The target is a winged helix-turn-helix transcriptional regulator from a Chloroflexota bacterium, possibly just one domain of it: MPVATPDDIFTAIAHPVRRSLLDTLAAGAQPVNKLARRYHMSRPAISQHLRVLLDAGLVEGHRDGRTNSYVLRPDGLVQVHDWLDKYEELWHERLGRLGRYLDRAATRPKRRK

The starting design is an antibody Fv: VH: EVQLVESGGGLIQPGGSLRLSCAASGLPFFLSVMSWVRQAPGKGLEWVSVIGVQGRTSYADSVKGRFTISRDNSKNTLYLQMNSLRAEDTAVYYCARYNIPDDSWGQGTLVTVSS VL: DIQMTQSPSSLSASVGDRVTITCQASQDIIDYLNWYQQKPGKAPKLLIYDASNLATGVPSRFSGSGSGTDFTFTISSLQPEDIATYYCQQTLYWIFTFGQGTRLEIK

Backbone model:
Amino acid sequence: MPVATPDDIFTAIAHPVRRSLLDTLAAGAQPVNKLARRYHMSRPAISQHLRVLLDAGLVEGHRDGRTNSYVLRPDGLVQVHDWLDKYEELWHERLGRLGRYLDRAATRPKRRK
Amino acid sequence: EVQLVESGGGLIQPGGSLRLSCAASGLPFFLSVMSWVRQAPGKGLEWVSVIGVQGRTSYADSVKGRFTISRDNSKNTLYLQMNSLRAEDTAVYYCARYNIPDDSWGQGTLVTVSS
Amino acid sequence: DIQMTQSPSSLSASVGDRVTITCQASQDIIDYLNWYQQKPGKAPKLLIYDASNLATGVPSRFSGSGSGTDFTFTISSLQPEDIATYYCQQTLYWIFTFGQGTRLEIK
């Protein structure tokens, strides 16, 4: 079975509705029909968003009779968290380089004779 | 065992600033929706702010523009930066994990704003 | 903002009585309403979530019902340890508004 890539995960969370769904589902499991009401969307429309999150490994479905509920999948967000930590480290290094470059540029007299 | 421990409360003059911290243990902090709730002495609960798992925030109108919620997942710590404090901000401030079917709360830290 | 109006503000009842507290939202909140208990000097504790579901470890004498704008919290047979203040909270749309609370006392 294919493992979701970082690009798949970031594509999944790029949409504001899907980010809101993740926070809602982080606080507890929710049935699809109730999510449809909460987001003022048709059941097919909310199910498409949930499908994108499911395929990215960020949520999982649970069946209880005729009720389909979704809940946050911890393993999916671990990947996002780890990637963001690594990105922050790289970004801090690059901001440091830029700061030193700008400091050198600001202290050099370029138009003096 | 789940623990949420608030700190940083104290006495401050109007217009001042304080930063509250909430150290979390025994829960999956980076997967948790976290909030601040306050209670003025002898009064009811008032929701202050919430922060989601990706850093999405919301604030009560009474604190919007003055308070900032933030989280540091590497330290399992929730923060509330409180600026431009007013007498009506005097309260016990609780850190809470919003979760169903079971929630978690700290024991609170007292903030007193008076001359 | 969604406003939550809780009734009554205070209530006295005897052990064994059925106690009812109501909460009204200023707009439709589906069933996104929780009930909390706060005993004197303690942090609040979740009792009921999403209008009618018992939180973990909560005794079955506590119950909730309602949807839309009108919600009810019931203690079927009041016990001495139920002395507390009770709060409703709406959780729709990333805003977590509490009602003003109901103080429950034993006669």

Every structure here is predicted, and every binding outcome is computed from those structures rather than measured. Binder residues carry H: (heavy chain) or L: (light chain) and are numbered sequentially along each chain; target residues have no prefix.

On the heavy chain, H:Phe30 and H:Leu31 rest on a largely hydrophobic patch of Pro74, Leu77, Val78 and His81. H:Arg56 forms a salt bridge with Asp23, while the backbones of H:Val53 and H:Ile100 hydrogen-bond to Asp23 and Ala27 respectively. The light chain meets a more basic surface, with L:Ile30 against Arg37 and Arg38, L:Tyr32 against Gln30, Lys34 and Arg38, and both L:Asp31 and L:Asp50 paired with Lys34. Each mutant is made from, and compared with, the running best, initially this design.

Is the L:I30D, L:Y93G mutant predicted to bind less well than the running best?

Result: Yes, much weaker binding is predicted. In CDR-L1, L:Ile30 lies against Arg37 and Arg38; in CDR-L3, L:Tyr93 hydrogen-bonds to His40. Aspartate gives up nonpolar surface and glycine the whole side chain. No reliable pose emerges, and the two effects cannot be separated.

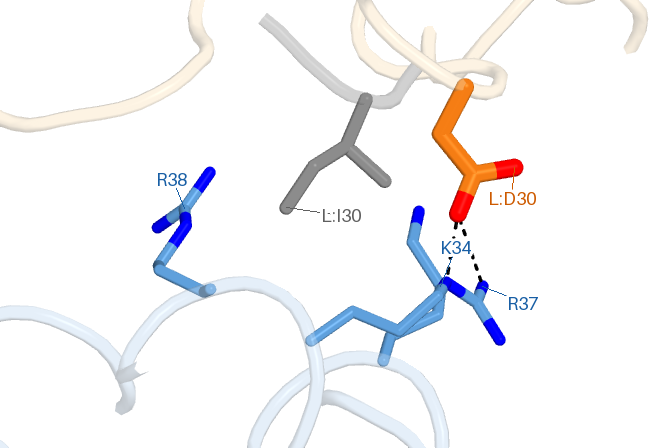
L:I30D beside Lys34, Arg37 and Arg38, with the old side chain gray, the new one orange and target residues blue. The close-ups each come from a single predicted structure, whose polar contacts are dashed; the description keeps to bonds found in a majority of the models.

Briefly: L:D31Y and predicted binding?

Result: It impairs it severely. L:Asp31 touches Lys34 and forms a salt bridge with it. With neutral, bulky tyrosine the complex cannot be modelled confidently, which suggests that the charge pairing matters.

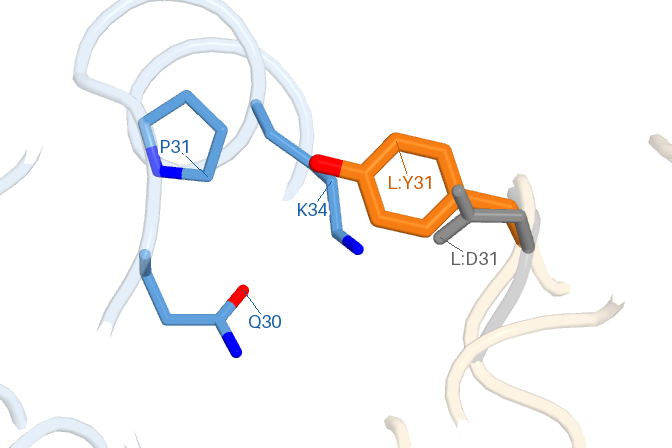
L:D31Y laid onto the earlier pose, with Gln30, Pro31 and Lys34.

Should we expect L:Y32A to leave binding intact, or change it?

Result: Expect a large change for the worse. L:Tyr32 hydrogen-bonds to Gln30 and nestles against Gln30, Lys34 and Arg38. Alanine's methyl group probably cannot span these residues, and the mutant finds no dependable pose.

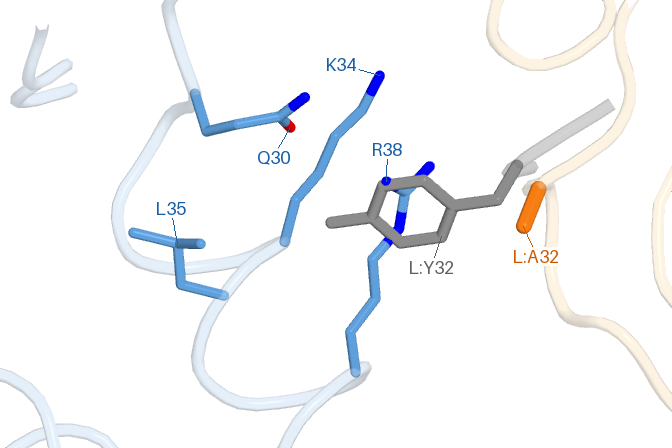
L:Y32A among Gln30, Lys34, Leu35 and Arg38.

Do L:L92Y and L:W94Y together leave predicted binding unchanged?

Result: Yes, essentially unchanged. L:Tyr92 keeps leucine's contact with Arg38 and adds hydrogen bonds to Arg38 and His40, while L:Tyr94 hydrogen-bonds to Asp23, where tryptophan simply rested. The pose shifts, adding heavy-chain contacts but breaking the hydrogen bonds from L:Asp50 to Gln30 and L:Tyr93 to His40. Gains and losses seem to cancel, and the starting design stays.

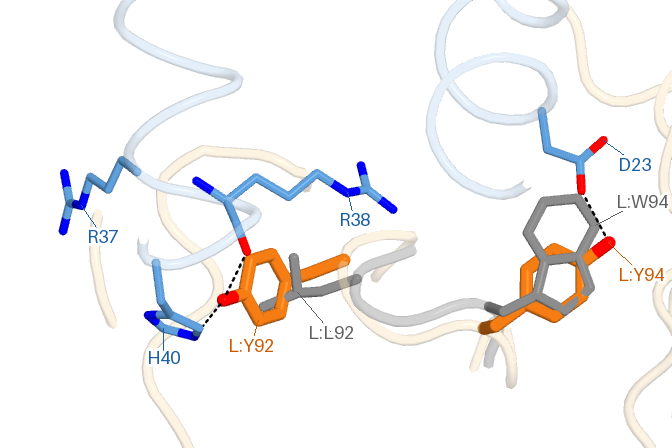
L:L92Y and L:W94Y with Asp23, Arg37, Arg38 and His40, the old binder laid onto the new pose.

Suppose the budget covers only mutants predicted to improve binding. Does H:V53L qualify?

Result: It qualifies; predicted binding goes up. This CDR-H2 position keeps its backbone hydrogen bond to Asp23, and the longer leucine reaches Ala26, while H:Leu31 picks up Leu72. Fuller coverage of nonpolar surface is the likely benefit. This mutant becomes the running best.

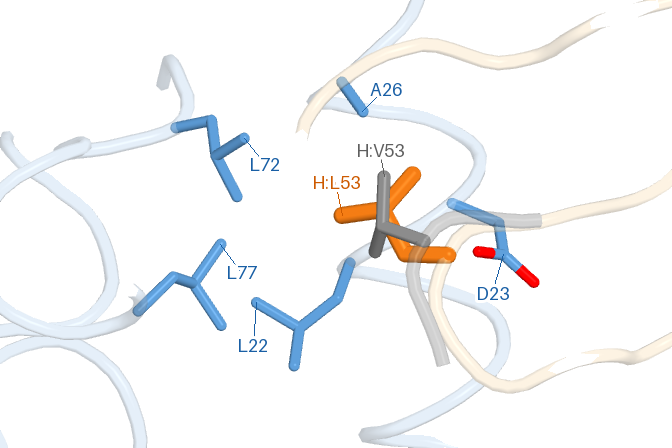
H:V53L near Leu22, Asp23, Ala26, Leu72 and Leu77.

If L:I30E and L:L92D went in, would the modelled complex be more or less stable?

Result: Far less stable. L:Ile30 leans on Arg37 and L:Leu92 on Arg38. Acids might look like natural partners for arginines, yet no convincing pose remains. Perhaps nonpolar contact matters more here than charge, though either substitution could be responsible.

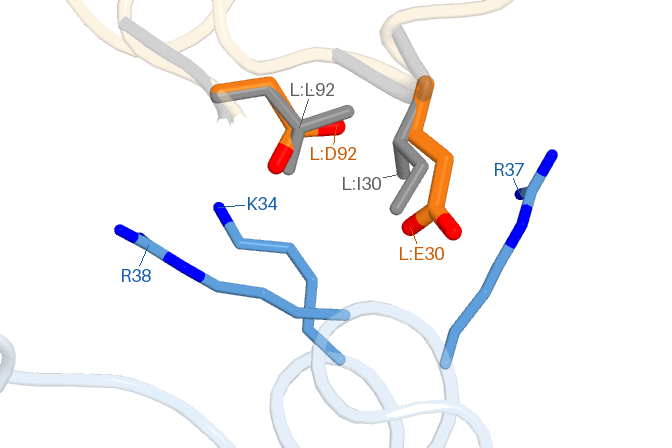
L:I30E and L:L92D laid onto the earlier pose, with Lys34, Arg37 and Arg38.

Is weaker binding predicted for H:F29I with H:I100A?

Result: No, better binding is predicted. Position H:29 makes no steady target contact either way. In CDR-H3, H:Ala100 keeps the backbone-to-backbone hydrogen bond with Ala27 but gives up isoleucine's contact with Gly28. Elsewhere, H:Leu53 gains Leu22 and Leu72 and L:Tyr32 settles against Gln30, while H:Leu31 leaves Leu72, H:Tyr98 leaves Ala27 and H:Arg56 loses a hydrogen bond to Ser20. The binder may seat itself better, but neither substitution can be credited alone. Both join the running best.

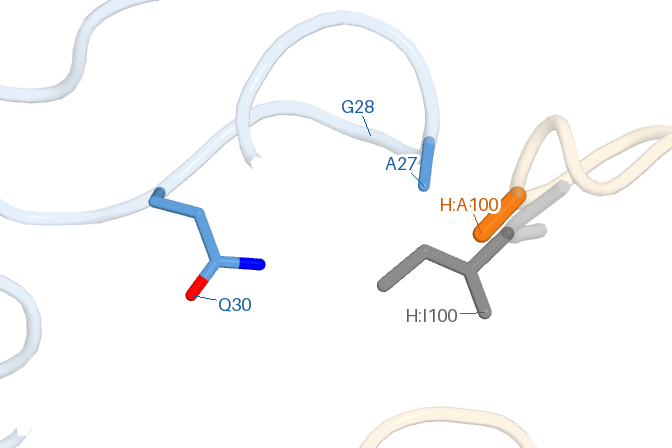
H:I100A beside Ala27, Gly28 and Gln30.

In brief, what do H:V33K and L:L92Q do to predicted binding?

Result: They impair it sharply. H:Val33 sits against Asp23, and L:Leu92 touches Arg38 and hydrogen-bonds to it through its own backbone. Both compact nonpolar side chains become longer and polar, and the pose turns uncertain. The blame cannot be divided from this mutant alone.

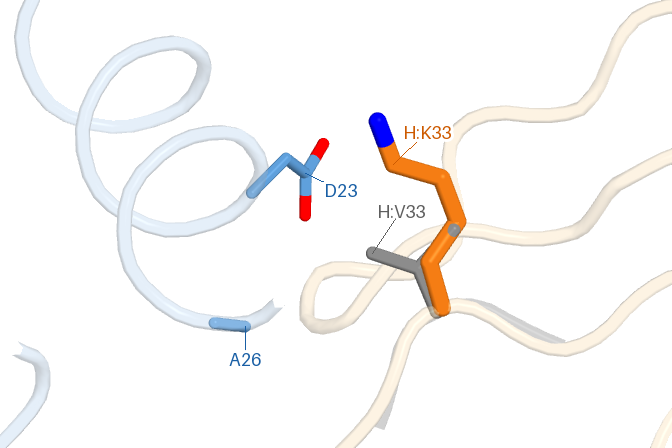
H:V33K laid onto the earlier pose, with Asp23 and Ala26.

Should we expect binding to stay the same with H:F30S and H:A100F?

Result: No, expect it to weaken. In CDR-H1, H:Phe30 covers Leu77, Val78 and His81, whereas serine reaches only His81, albeit with a hydrogen bond. H:Phe100 keeps the backbone bond to Ala27 and adds packing there. Uncovering the hydrophobic patch is a plausible cost, although the two substitutions are not tested apart.

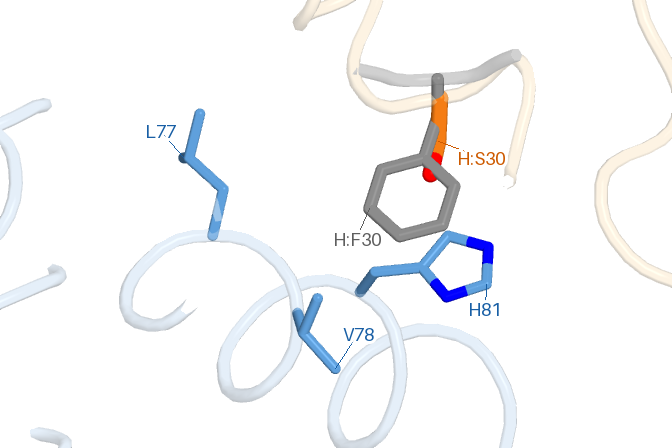
H:F30S facing Leu77, Val78 and His81.

Does H:L31I leave predicted binding unchanged?

Result: Yes, about unchanged. Isoleucine retains leucine's contacts with Pro74 and Leu77 and loses Val78. Its similar size and hydrophobicity apparently suffice, but the running best keeps leucine.

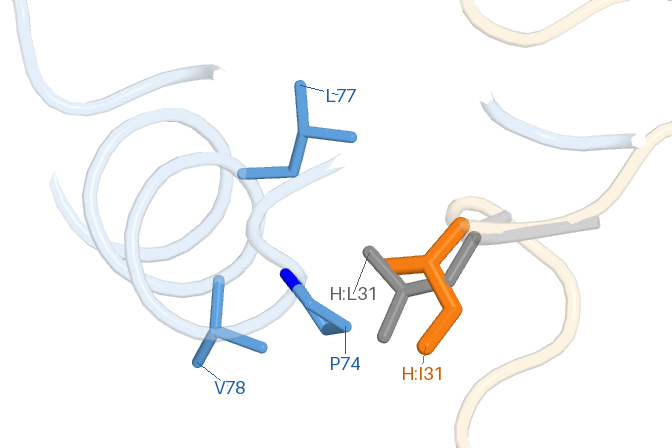
H:L31I against Pro74, Leu77 and Val78.

On a budget reserved for predicted improvements, does L:Y32D qualify?

Result: It doesn't; predicted binding goes down. Aspartate forms a salt bridge with Arg38, but tyrosine's hydrogen bond to Gln30 and its packing across Gln30, Lys34 and Arg38 disappear. The charge pair may explain why a pose survives here and not with alanine, yet it seems only partial compensation.

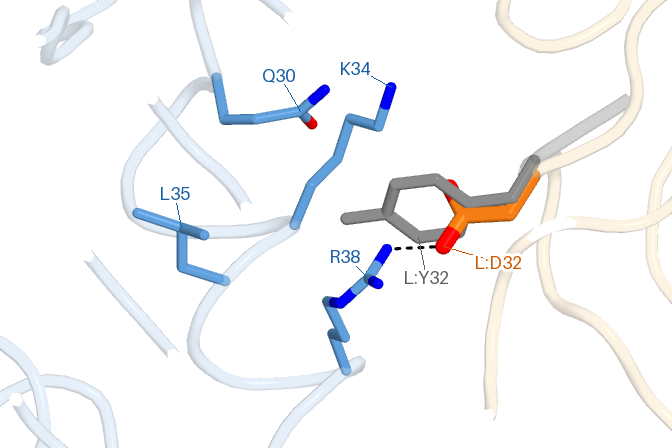
L:Y32D among Gln30, Lys34, Leu35 and Arg38.

With L:D28E, would the modelled complex be more or less stable?

Result: About equally stable. Aspartate and glutamate both form a salt bridge with Arg37, whose flexible side chain presumably accommodates the extra length. The substitution is not carried forward.

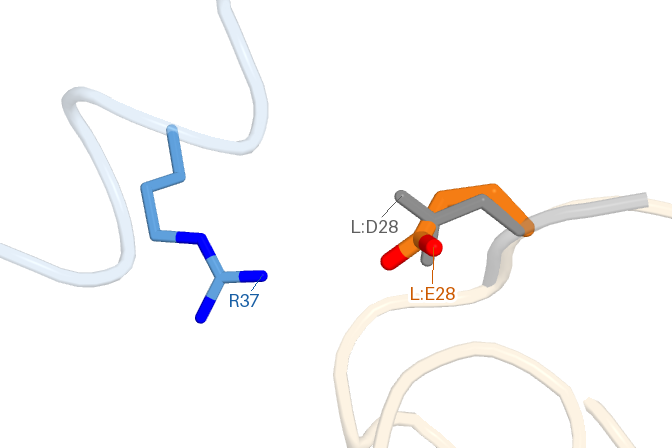
L:D28E beside Arg37.

Would the H:V33R mutant be expected to bind less well than the running best?

Result: Yes, far weaker binding is expected. Valine's neighbor Asp23 might seem to invite a positive charge, but arginine yields no trustworthy pose. Together with the earlier lysine mutant, this suggests there is too little room for a long, charged side chain.

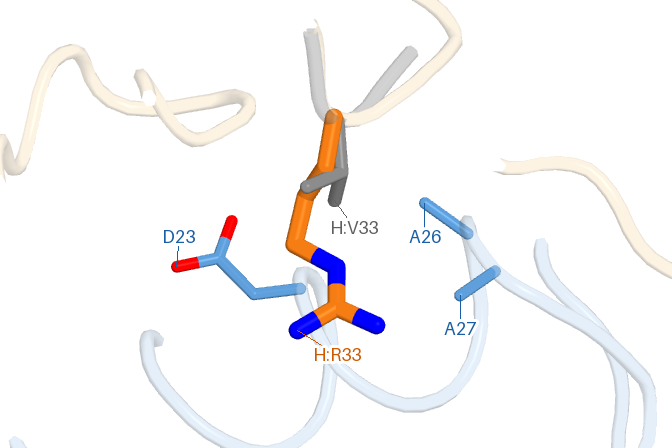
H:V33R laid onto the earlier pose, with Asp23, Ala26 and Ala27.

Briefly: L:Y32H and predicted binding?

Result: It impairs it greatly, leaving no well-defined pose. Histidine is aromatic but shorter, and probably cannot reproduce tyrosine's hydrogen bond to Gln30 together with its packing on Lys34 and Arg38. It also lacks the negative charge that lets aspartate pair with Arg38.

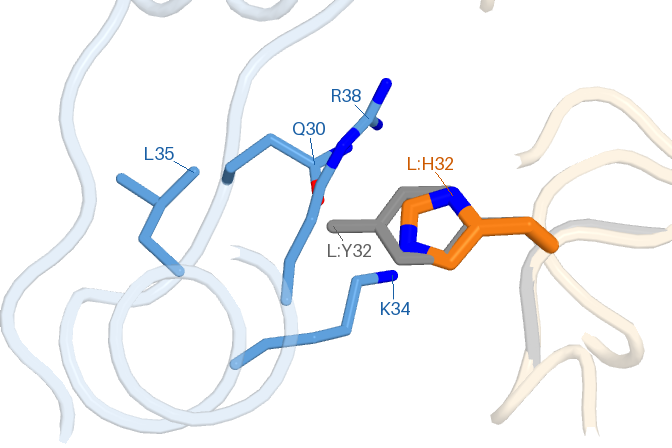
L:Y32H laid onto the earlier pose, with Gln30, Lys34, Leu35 and Arg38.

Should we expect L:I30S to leave binding intact, or change it?

Result: Expect it to become much worse. Small, polar serine replaces the isoleucine lying along Arg37 and Arg38, and the binder can no longer be placed with confidence. This single substitution supports the idea, consistent with both acidic mutants, that the position needs nonpolar bulk against the arginines' hydrocarbon stems.

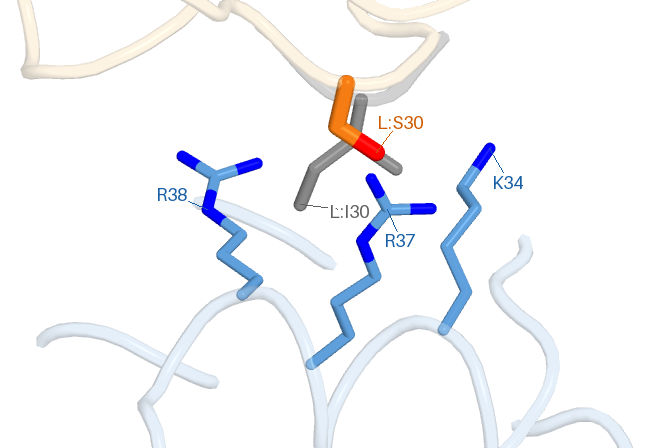
L:I30S laid onto the earlier pose, with Lys34, Arg37 and Arg38.

Does H:N99Y leave predicted binding unchanged?

Result: Yes, roughly unchanged. Asparagine only grazes Ala26 and Ala27, whereas tyrosine lies on Ala27 and Gly28, and H:Tyr98 regains Ala27. The contacts do not explain why this extra packing brings no gain. Asparagine stays.

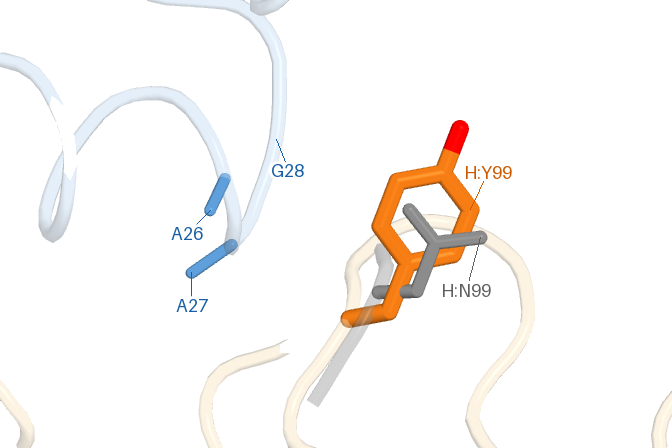
H:N99Y near Ala26, Ala27 and Gly28.

If only predicted improvements earn a place in the budget, does H:Q54F qualify?

Result: It qualifies; predicted binding rises. Glutamine touches only Arg19. Phenylalanine keeps that contact and extends to Ile13 and Leu22, while neighboring H:Leu53 adds packing on Asp23. The ring likely buries hydrophobic surface that glutamine leaves uncovered. This mutant becomes the running best.

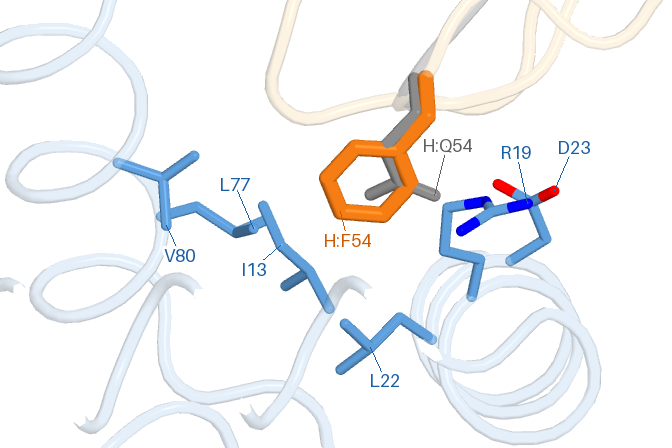
H:Q54F with Ile13, Arg19, Leu22, Asp23, Leu77 and Val80.

The best design overall carries H:F29I, H:V53L, H:Q54F and H:I100A. It has a confidently modelled interface and is predicted to bind far better than the start: VH: EVQLVESGGGLIQPGGSLRLSCAASGLPIFLSVMSWVRQAPGKGLEWVSVIGLFGRTSYADSVKGRFTISRDNSKNTLYLQMNSLRAEDTAVYYCARYNAPDDSWGQGTLVTVSS VL: DIQMTQSPSSLSASVGDRVTITCQASQDIIDYLNWYQQKPGKAPKLLIYDASNLATGVPSRFSGSGSGTDFTFTISSLQPEDIATYYCQQTLYWIFTFGQGTRLEIK

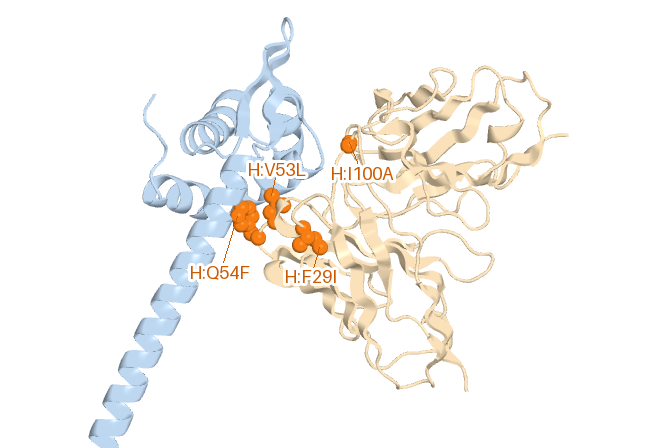
The whole final complex, with the target pale blue, the binder pale orange and side chains that differ from the start as orange spheres.

Against this target, the predictions favor hydrophobic coverage from the heavy chain: leucine at H:53 over Leu22, Ala26, Leu72 and Leu77, and phenylalanine at H:54 over Ile13, Arg19 and Leu22. Leucine or isoleucine suits H:31 against Pro74 and Leu77, and phenylalanine probably suits H:30 against Val78 and His81. Compact valine fits H:33 beside Asp23, and alanine is enough at H:100, where the backbone makes the bond to Ala27.

On the basic surface, the predictions favor packing combined with well-placed charge: isoleucine at L:30 against Arg37 and Arg38, tyrosine at L:32 spanning Gln30, Lys34 and Arg38, aspartate at L:31 for Lys34, and either acid at L:28 for Arg37. They argue against long basic side chains at H:33, small or polar ones at L:30, and replacing L:Asp31 or L:Tyr32. A nearby opposite charge on the target is not reason enough to trade away a side chain that already packs well.